# Designing a minibinder for ribosomal protein uL22

The target is large ribosomal subunit protein uL22 from Fusobacterium nucleatum subsp. nucleatum.

Target sequence: MEAKAITRFVRLSPRKARLVADLVRGKSALEALDILEFTNKKAARVIKKTLSSAIANATNNFKMDEDKLVVSTIMVNQGPVLKRVMPRAMGRADIIRKPTAHITVAVSDEQ

Starting binder sequence: MKEFLRLLNQLEEELKTKPLTVEEIRQIVRLVMARARALEPTGIFDDDVLDIMEDLLEEAEKETNLERIRFFARVFVEHAKNIASQ

The two are predicted to dock like this:
Amino acid sequence: MEAKAITRFVRLSPRKARLVADLVRGKSALEALDILEFTNKKAARVIKKTLSSAIANATNNFKMDEDKLVVSTIMVNQGPVLKRVMPRAMGRADIIRKPTAHITVAVSDEQ
Amino acid sequence: MKEFLRLLNQLEEELKTKPLTVEEIRQIVRLVMARARALEPTGIFDDDVLDIMEDLLEEAEKETNLERIRFFARVFVEHAKNIASQ
Repeated sequence: MEAKAITRFVRLSPRKARLVADLVRGKSALEALDILEFTNKKAARVIKKTLSSAIANATNNFKMDEDKLVVSTIMVNQGPVLKRVMPRAMGRADIIRKPTAHITVAVSDEQ
Repeated sequence: MKEFLRLLNQLEEELKTKPLTVEEIRQIVRLVMARARALEPTGIFDDDVLDIMEDLLEEAEKETNLERIRFFARVFVEHAKNIASQ
């Protein structure tokens, strides 16, 4: 049985977020929280919040035992790319692309 | 790359079984980091991978609790193995 949470429209590079997600995929939920606390990256803070929500869904809504939860799924999907105009000298302008991501974390007690 | 994987497997076993001091565990993490940096030209341990590993190294350098540093060193070595196996 699986419980999940999603954080959408995060202003993060999907690739950098996936590298952090790789640290915790398949770990126990409690170990994953500890690893994310130790990782000093914005992506780790967002993933930790999403994981905490998934754990709360598991324990509150599905009555799962927190100590038996494993991070069964963690996905970082491309979100909309925000476009910004950056003025340059001599009347030129550049378009800057700001990526966003959607982070999905699911926990399961089926290990 | 095979030699690095052999080293990582050996170090993972040592972290599980040997009575290591905090400083000995720091030396293991430093060794793995140095070897990963040397492999940057291969493209497998690129700038983004090394950046995350350096964050973990920095936190391990601050950690003084033996069981906590042992746990994070095992995570660090496992991560390096996963990268090296790709």

Every structure and binding outcome here is a computer prediction, not a measurement.

## Around the target's Lys41 and Arg15

Binder Asp51, on helix 3, forms a salt bridge with target Lys41, and binder Arg68, on helix 4, forms one with target Asp34. Do p.Asp51Gln and p.Arg68Lys make the binder stickier?

Prediction: Yes, stickier, and this design becomes the parent sequence. Gln51 still rests against Lys41, but both salt bridges vanish, as does one from binder Asp55 to Lys41. Binder Ile52 gains contact with target Leu23. These contacts do not readily explain the improvement.

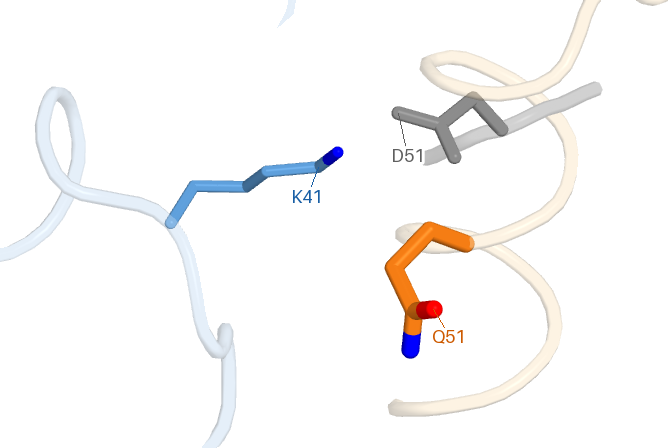
The p.Asp51Gln site beside target Lys41, with the old side chain gray, the new one orange and the target residue blue. Dashes in these pictures mark polar contacts in a single prediction; only those that persist from model to model count as bonds in the text.

Binder Gln51 now lies against target Lys41. Will the target be bound less tightly after p.Gln51Trp?

Prediction: Yes, far less tightly. No reliable binding pose emerges, and the indole may be too bulky for this polar spot.

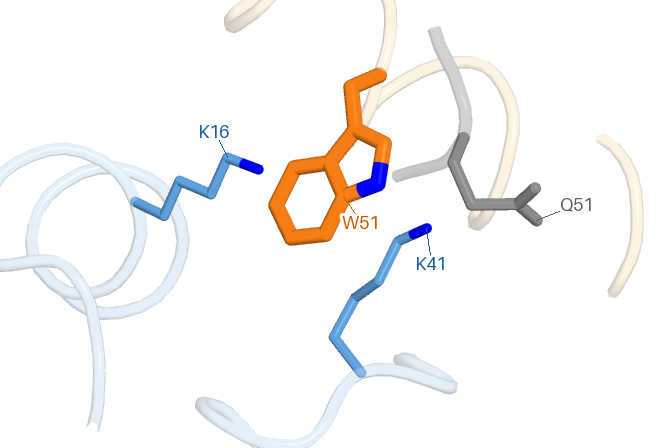
The p.Gln51Trp site with target Lys16 and Lys41.

Binder Asp47 has no steady partner, Gln51 touches target Lys41, and Ile83 grazes target Leu19. True or false: a design with p.Asp47Glu, p.Gln51Asp and p.Ile83Arg would outperform the parent sequence.

Prediction: False, it would underperform. Its placement is uncertain, and this design alone cannot separate the substitutions' effects.

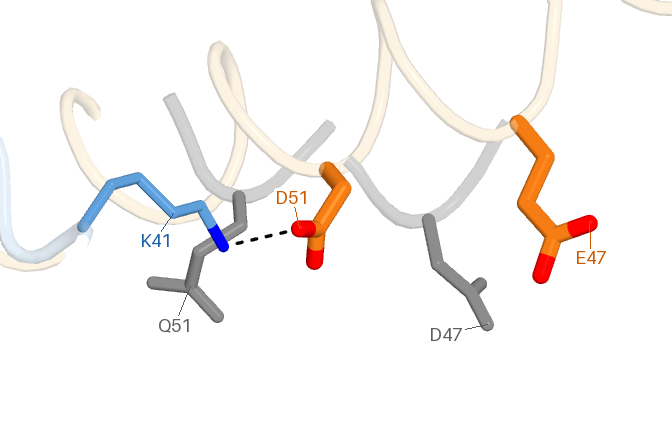
The p.Gln51Asp and p.Asp47Glu sites with target Lys41.

Does p.Gln51Asp alone, returning the original acid to the position beside target Lys41, make the binder stickier?

Prediction: No, less sticky, with no dependable pose. With binder Lys68 held constant, glutamine beats aspartate. Position 51 seems to prefer a neutral side chain of modest size, despite the nearby positive charge.

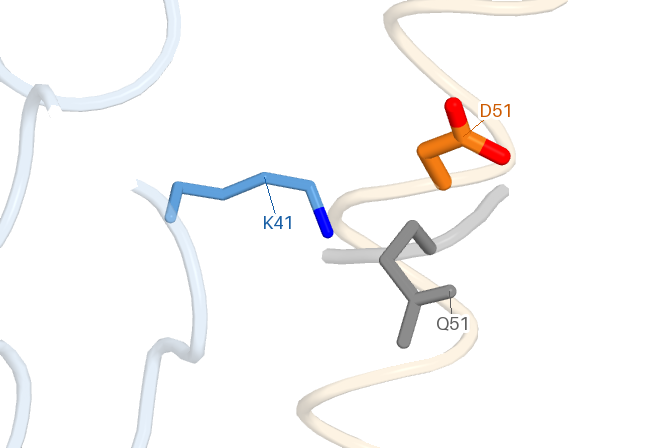
The p.Gln51Asp site with target Lys41.

Asp46, in a binder loop, forms a salt bridge with target Arg15. Will the target be held less tightly after p.Asp46Glu?

Prediction: Yes, far less tightly, and the binder cannot be placed with confidence. Since the charge is unchanged, aspartate's shorter reach or its influence on loop shape probably matters.

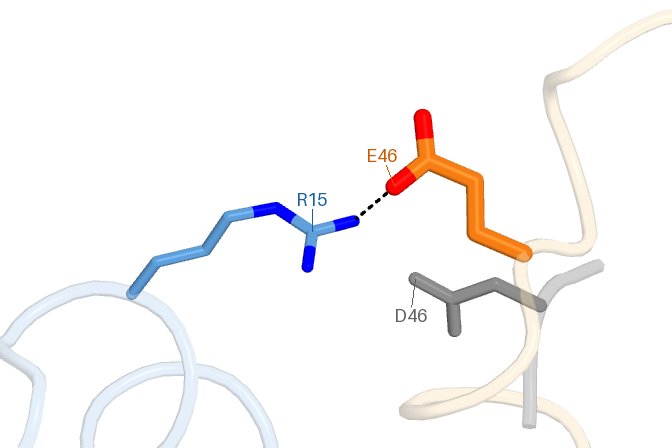
The p.Asp46Glu site with target Arg15.

## Helices 3 and 4 along the target's Leu19, Leu23 and Ile35

On binder helix 4, Phe71 lies against target Glu31 and Ile35, and His79 against target Leu23, while helix 3's Gln51 meets target Lys41. True or false: combining p.Gln51Glu, p.Phe71Asp and p.His79Arg would improve on the parent sequence.

Prediction: False, it would fall far short, with no trustworthy pose. Putting charges against nonpolar residues is a plausible cause, though no single substitution can be blamed.

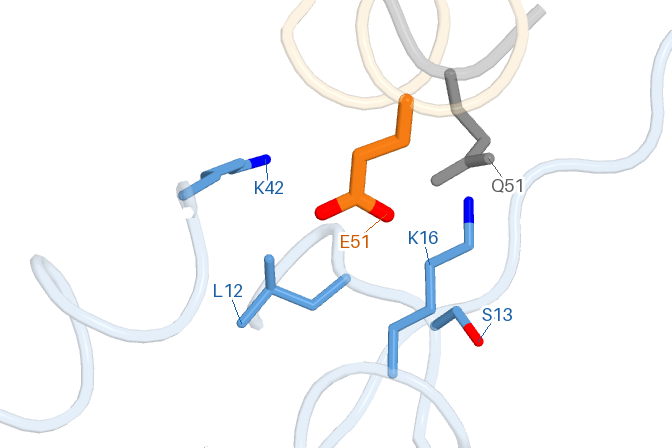
The p.Gln51Glu site, with the parent binder overlaid on the new pose near target Leu12, Ser13, Lys16 and Lys42.

Binder His79 touches only target Leu23. Does p.His79Trp make the binder stickier?

Prediction: Yes, stickier, and the substitution joins the parent sequence. Trp79 spreads across target Leu19, Asp22 and Leu23 and hydrogen bonds to the Leu19 backbone, although binder Ile52 loses Leu23. The indole likely suits this patch by pairing a broad nonpolar face with a hydrogen bond donor.

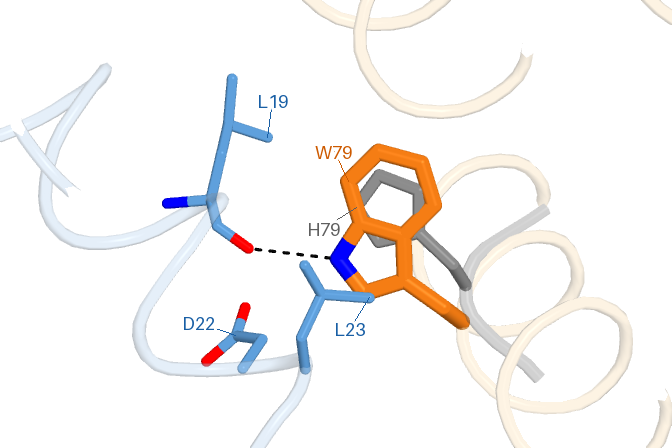
The p.His79Trp site with target Leu19, Asp22 and Leu23.

Binder Glu59 and Phe72 both lean on target Phe38, while Pro41, on binder helix 2, makes no lasting contact. True or false: a design with p.Pro41Asp, p.Glu59Arg and p.Phe72Arg would bind better than the parent sequence.

Prediction: False, it would bind worse. Both arginines still touch Phe38, with Arg59 hydrogen bonding to its backbone and Arg72 forming a salt bridge to target Asp34. Binder Asp41 finds no partner. The new polar contacts may not repay the loss of an aromatic ring, but the individual effects are unresolved.

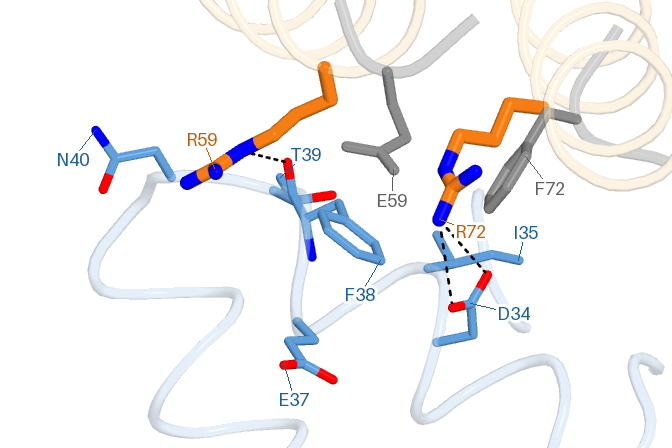
The p.Glu59Arg and p.Phe72Arg sites with target Asp34, Phe38 and their neighbors.

Binder Val49, on helix 3, sits against target Leu19, and Val75, on helix 4, against target Ile35. Do p.Val49Tyr and p.Val75Asp make the binder stickier?

Prediction: No, far less sticky, and the pose is unreliable. Crowding at position 49, a buried charge at position 75, or both could be responsible.

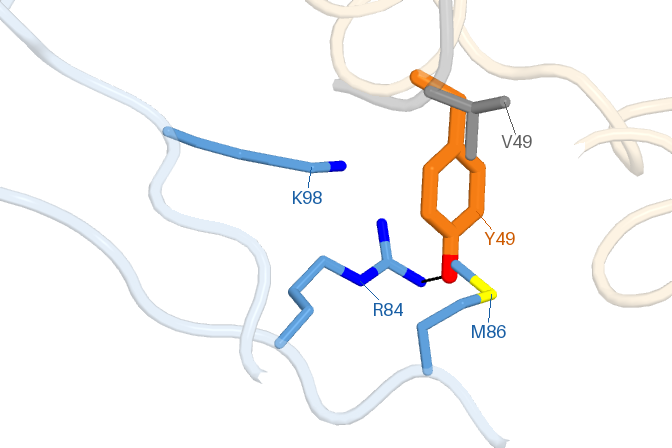
The p.Val49Tyr site, with the parent binder overlaid on the new pose near target Arg84, Met86 and Lys98.

Binder Val75 still meets target Ile35 in the parent sequence. Will the target be bound less tightly after p.Val75Arg alone?

Prediction: Yes, far less tightly, again without a convincing pose. Designs with either charge here fare badly, suggesting that Ile35 needs a compact nonpolar partner.

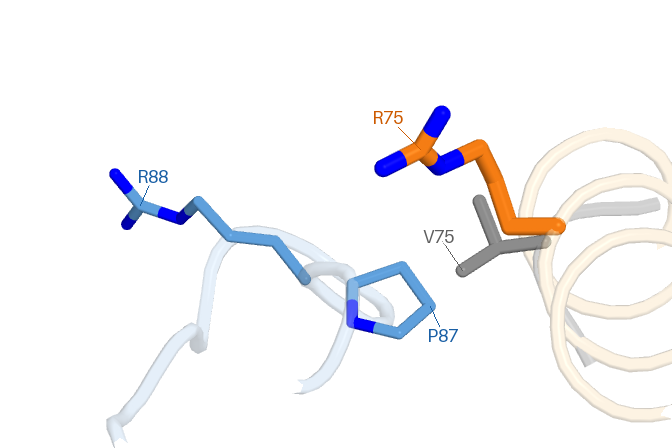
The p.Val75Arg site, with the parent binder overlaid on the new pose near target Pro87 and Arg88.

## Helix 3 along the target's Phe38 and adjoining loop

Binder Glu59 rests against the ring of target Phe38. Will the target be held less tightly after p.Glu59Trp?

Prediction: No, more tightly, so Trp59 enters the parent sequence. It keeps the Phe38 contact, and binder Asp55 regains its salt bridge to target Lys41, while binder Gln51 and Phe72 lose their packing against Lys41 and Phe38, respectively. An aromatic ring probably complements phenylalanine better than an acid does.

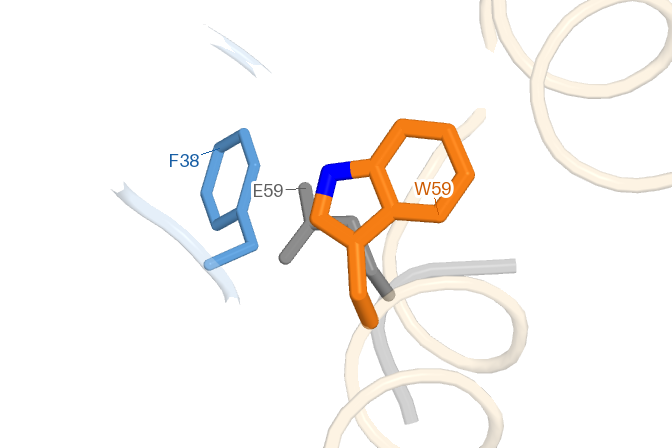
The p.Glu59Trp site with target Phe38.

Binder Ile52 touches both Leu19 and Lys41 of the target. True or false: the p.Ile52Tyr design would outperform the parent sequence.

Prediction: False, it would underperform by a wide margin. No credible pose is found, perhaps because tyrosine's long, polar-tipped side chain cannot fit where isoleucine does.

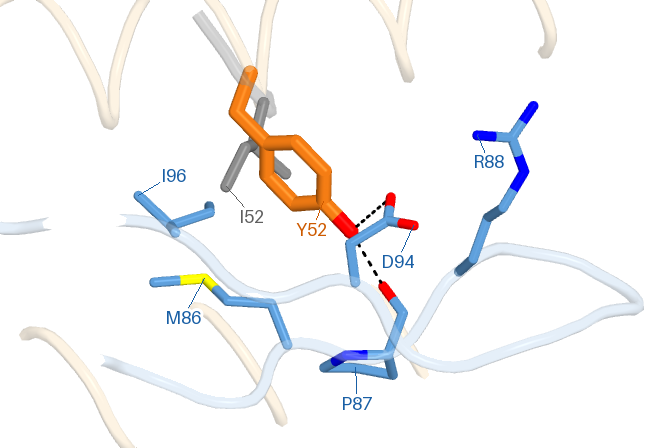
The p.Ile52Tyr site, with the parent binder overlaid on the new pose near target Met86, Pro87, Arg88, Asp94 and Ile96.

Binder Trp59 contacts target Phe38, whereas Lys2 and Val22, on binder helices 1 and 2, have no steady target partners. Do p.Lys2Glu, p.Val22Pro and p.Trp59Tyr make the binder stickier?

Prediction: Yes, stickier, and all three are carried forward. Tyr59 stays on Phe38, joined by binder Leu56, and binder Asp55 adds packing and a hydrogen bond with target Thr39. Binder Ile52, Val75 and Trp79 lose packing against target Lys41, Lys27 and Leu19, respectively. The smaller ring may let helix 3 settle better, but Glu2 and Pro22 could contribute from outside the interface.

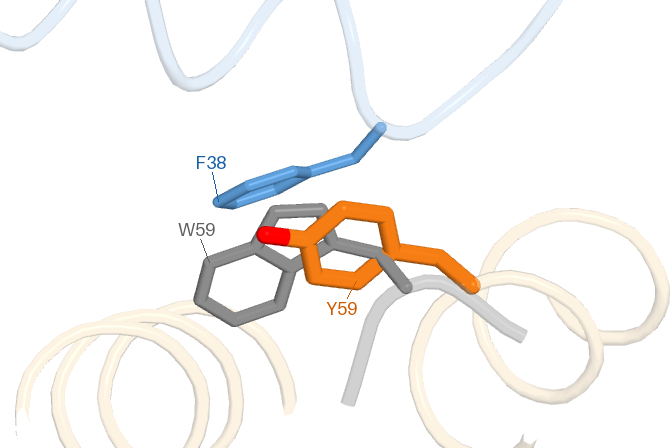
The p.Trp59Tyr site with target Phe38.

Binder Asp55 hydrogen bonds to the target's Thr39 and Asn40 backbone and forms a salt bridge with its Lys41. Will the target be bound less tightly after p.Asp55Ser?

Prediction: Yes, less tightly. Ser55 merely rests against Asn40. Serine is probably too short, and lacks the charge, to hold this loop, and gains elsewhere, including a hydrogen bond from binder Gln51 to Lys41, do not compensate.

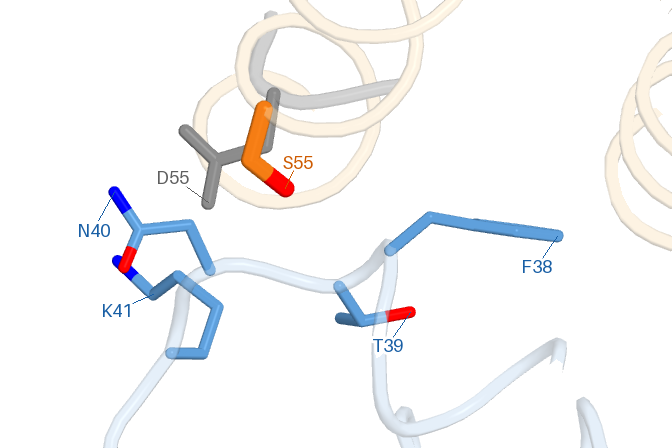
The p.Asp55Ser site with target Phe38, Thr39, Asn40 and Lys41.

## The whole interface

The best design carries p.Lys2Glu, p.Val22Pro, p.Asp51Gln, p.Glu59Tyr, p.Arg68Lys and p.His79Trp. It is predicted to bind far better than the starting binder, with moderate confidence in its modelled interface.

Final binder sequence: MEEFLRLLNQLEEELKTKPLTPEEIRQIVRLVMARARALEPTGIFDDDVLQIMEDLLEYAEKETNLEKIRFFARVFVEWAKNIASQ

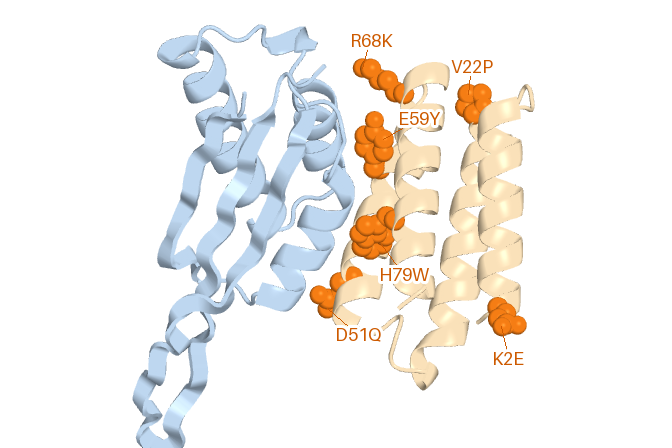
The final complex, with the target pale blue, the binder pale orange and side chains that differ from the start as orange spheres.

The predictions favor a nonpolar face on binder helices 3 and 4. Aliphatic Val49, Ile52 and Ile83 cover target Leu19, while Val75 and Phe71 cover target Ile35 and join Leu56 and Phe72 around target Phe38. Larger rings are favored at binder position 59, against Phe38, and at position 79, where tryptophan lies over target Asp22 and Leu23 and hydrogen bonds to the Leu19 backbone.

Around that face, the favored binder keeps precisely placed acids: Asp46 for target Arg15, Asp55 for the target's Thr39 to Lys41 loop, and the untested Glu78 for target Lys27. Neutral glutamine is preferred at binder position 51. The predictions argue against aspartate or tryptophan there, lengthening Asp46, trimming Asp55 to serine, putting tyrosine at position 52, and introducing charge into the nonpolar face, most clearly at position 75.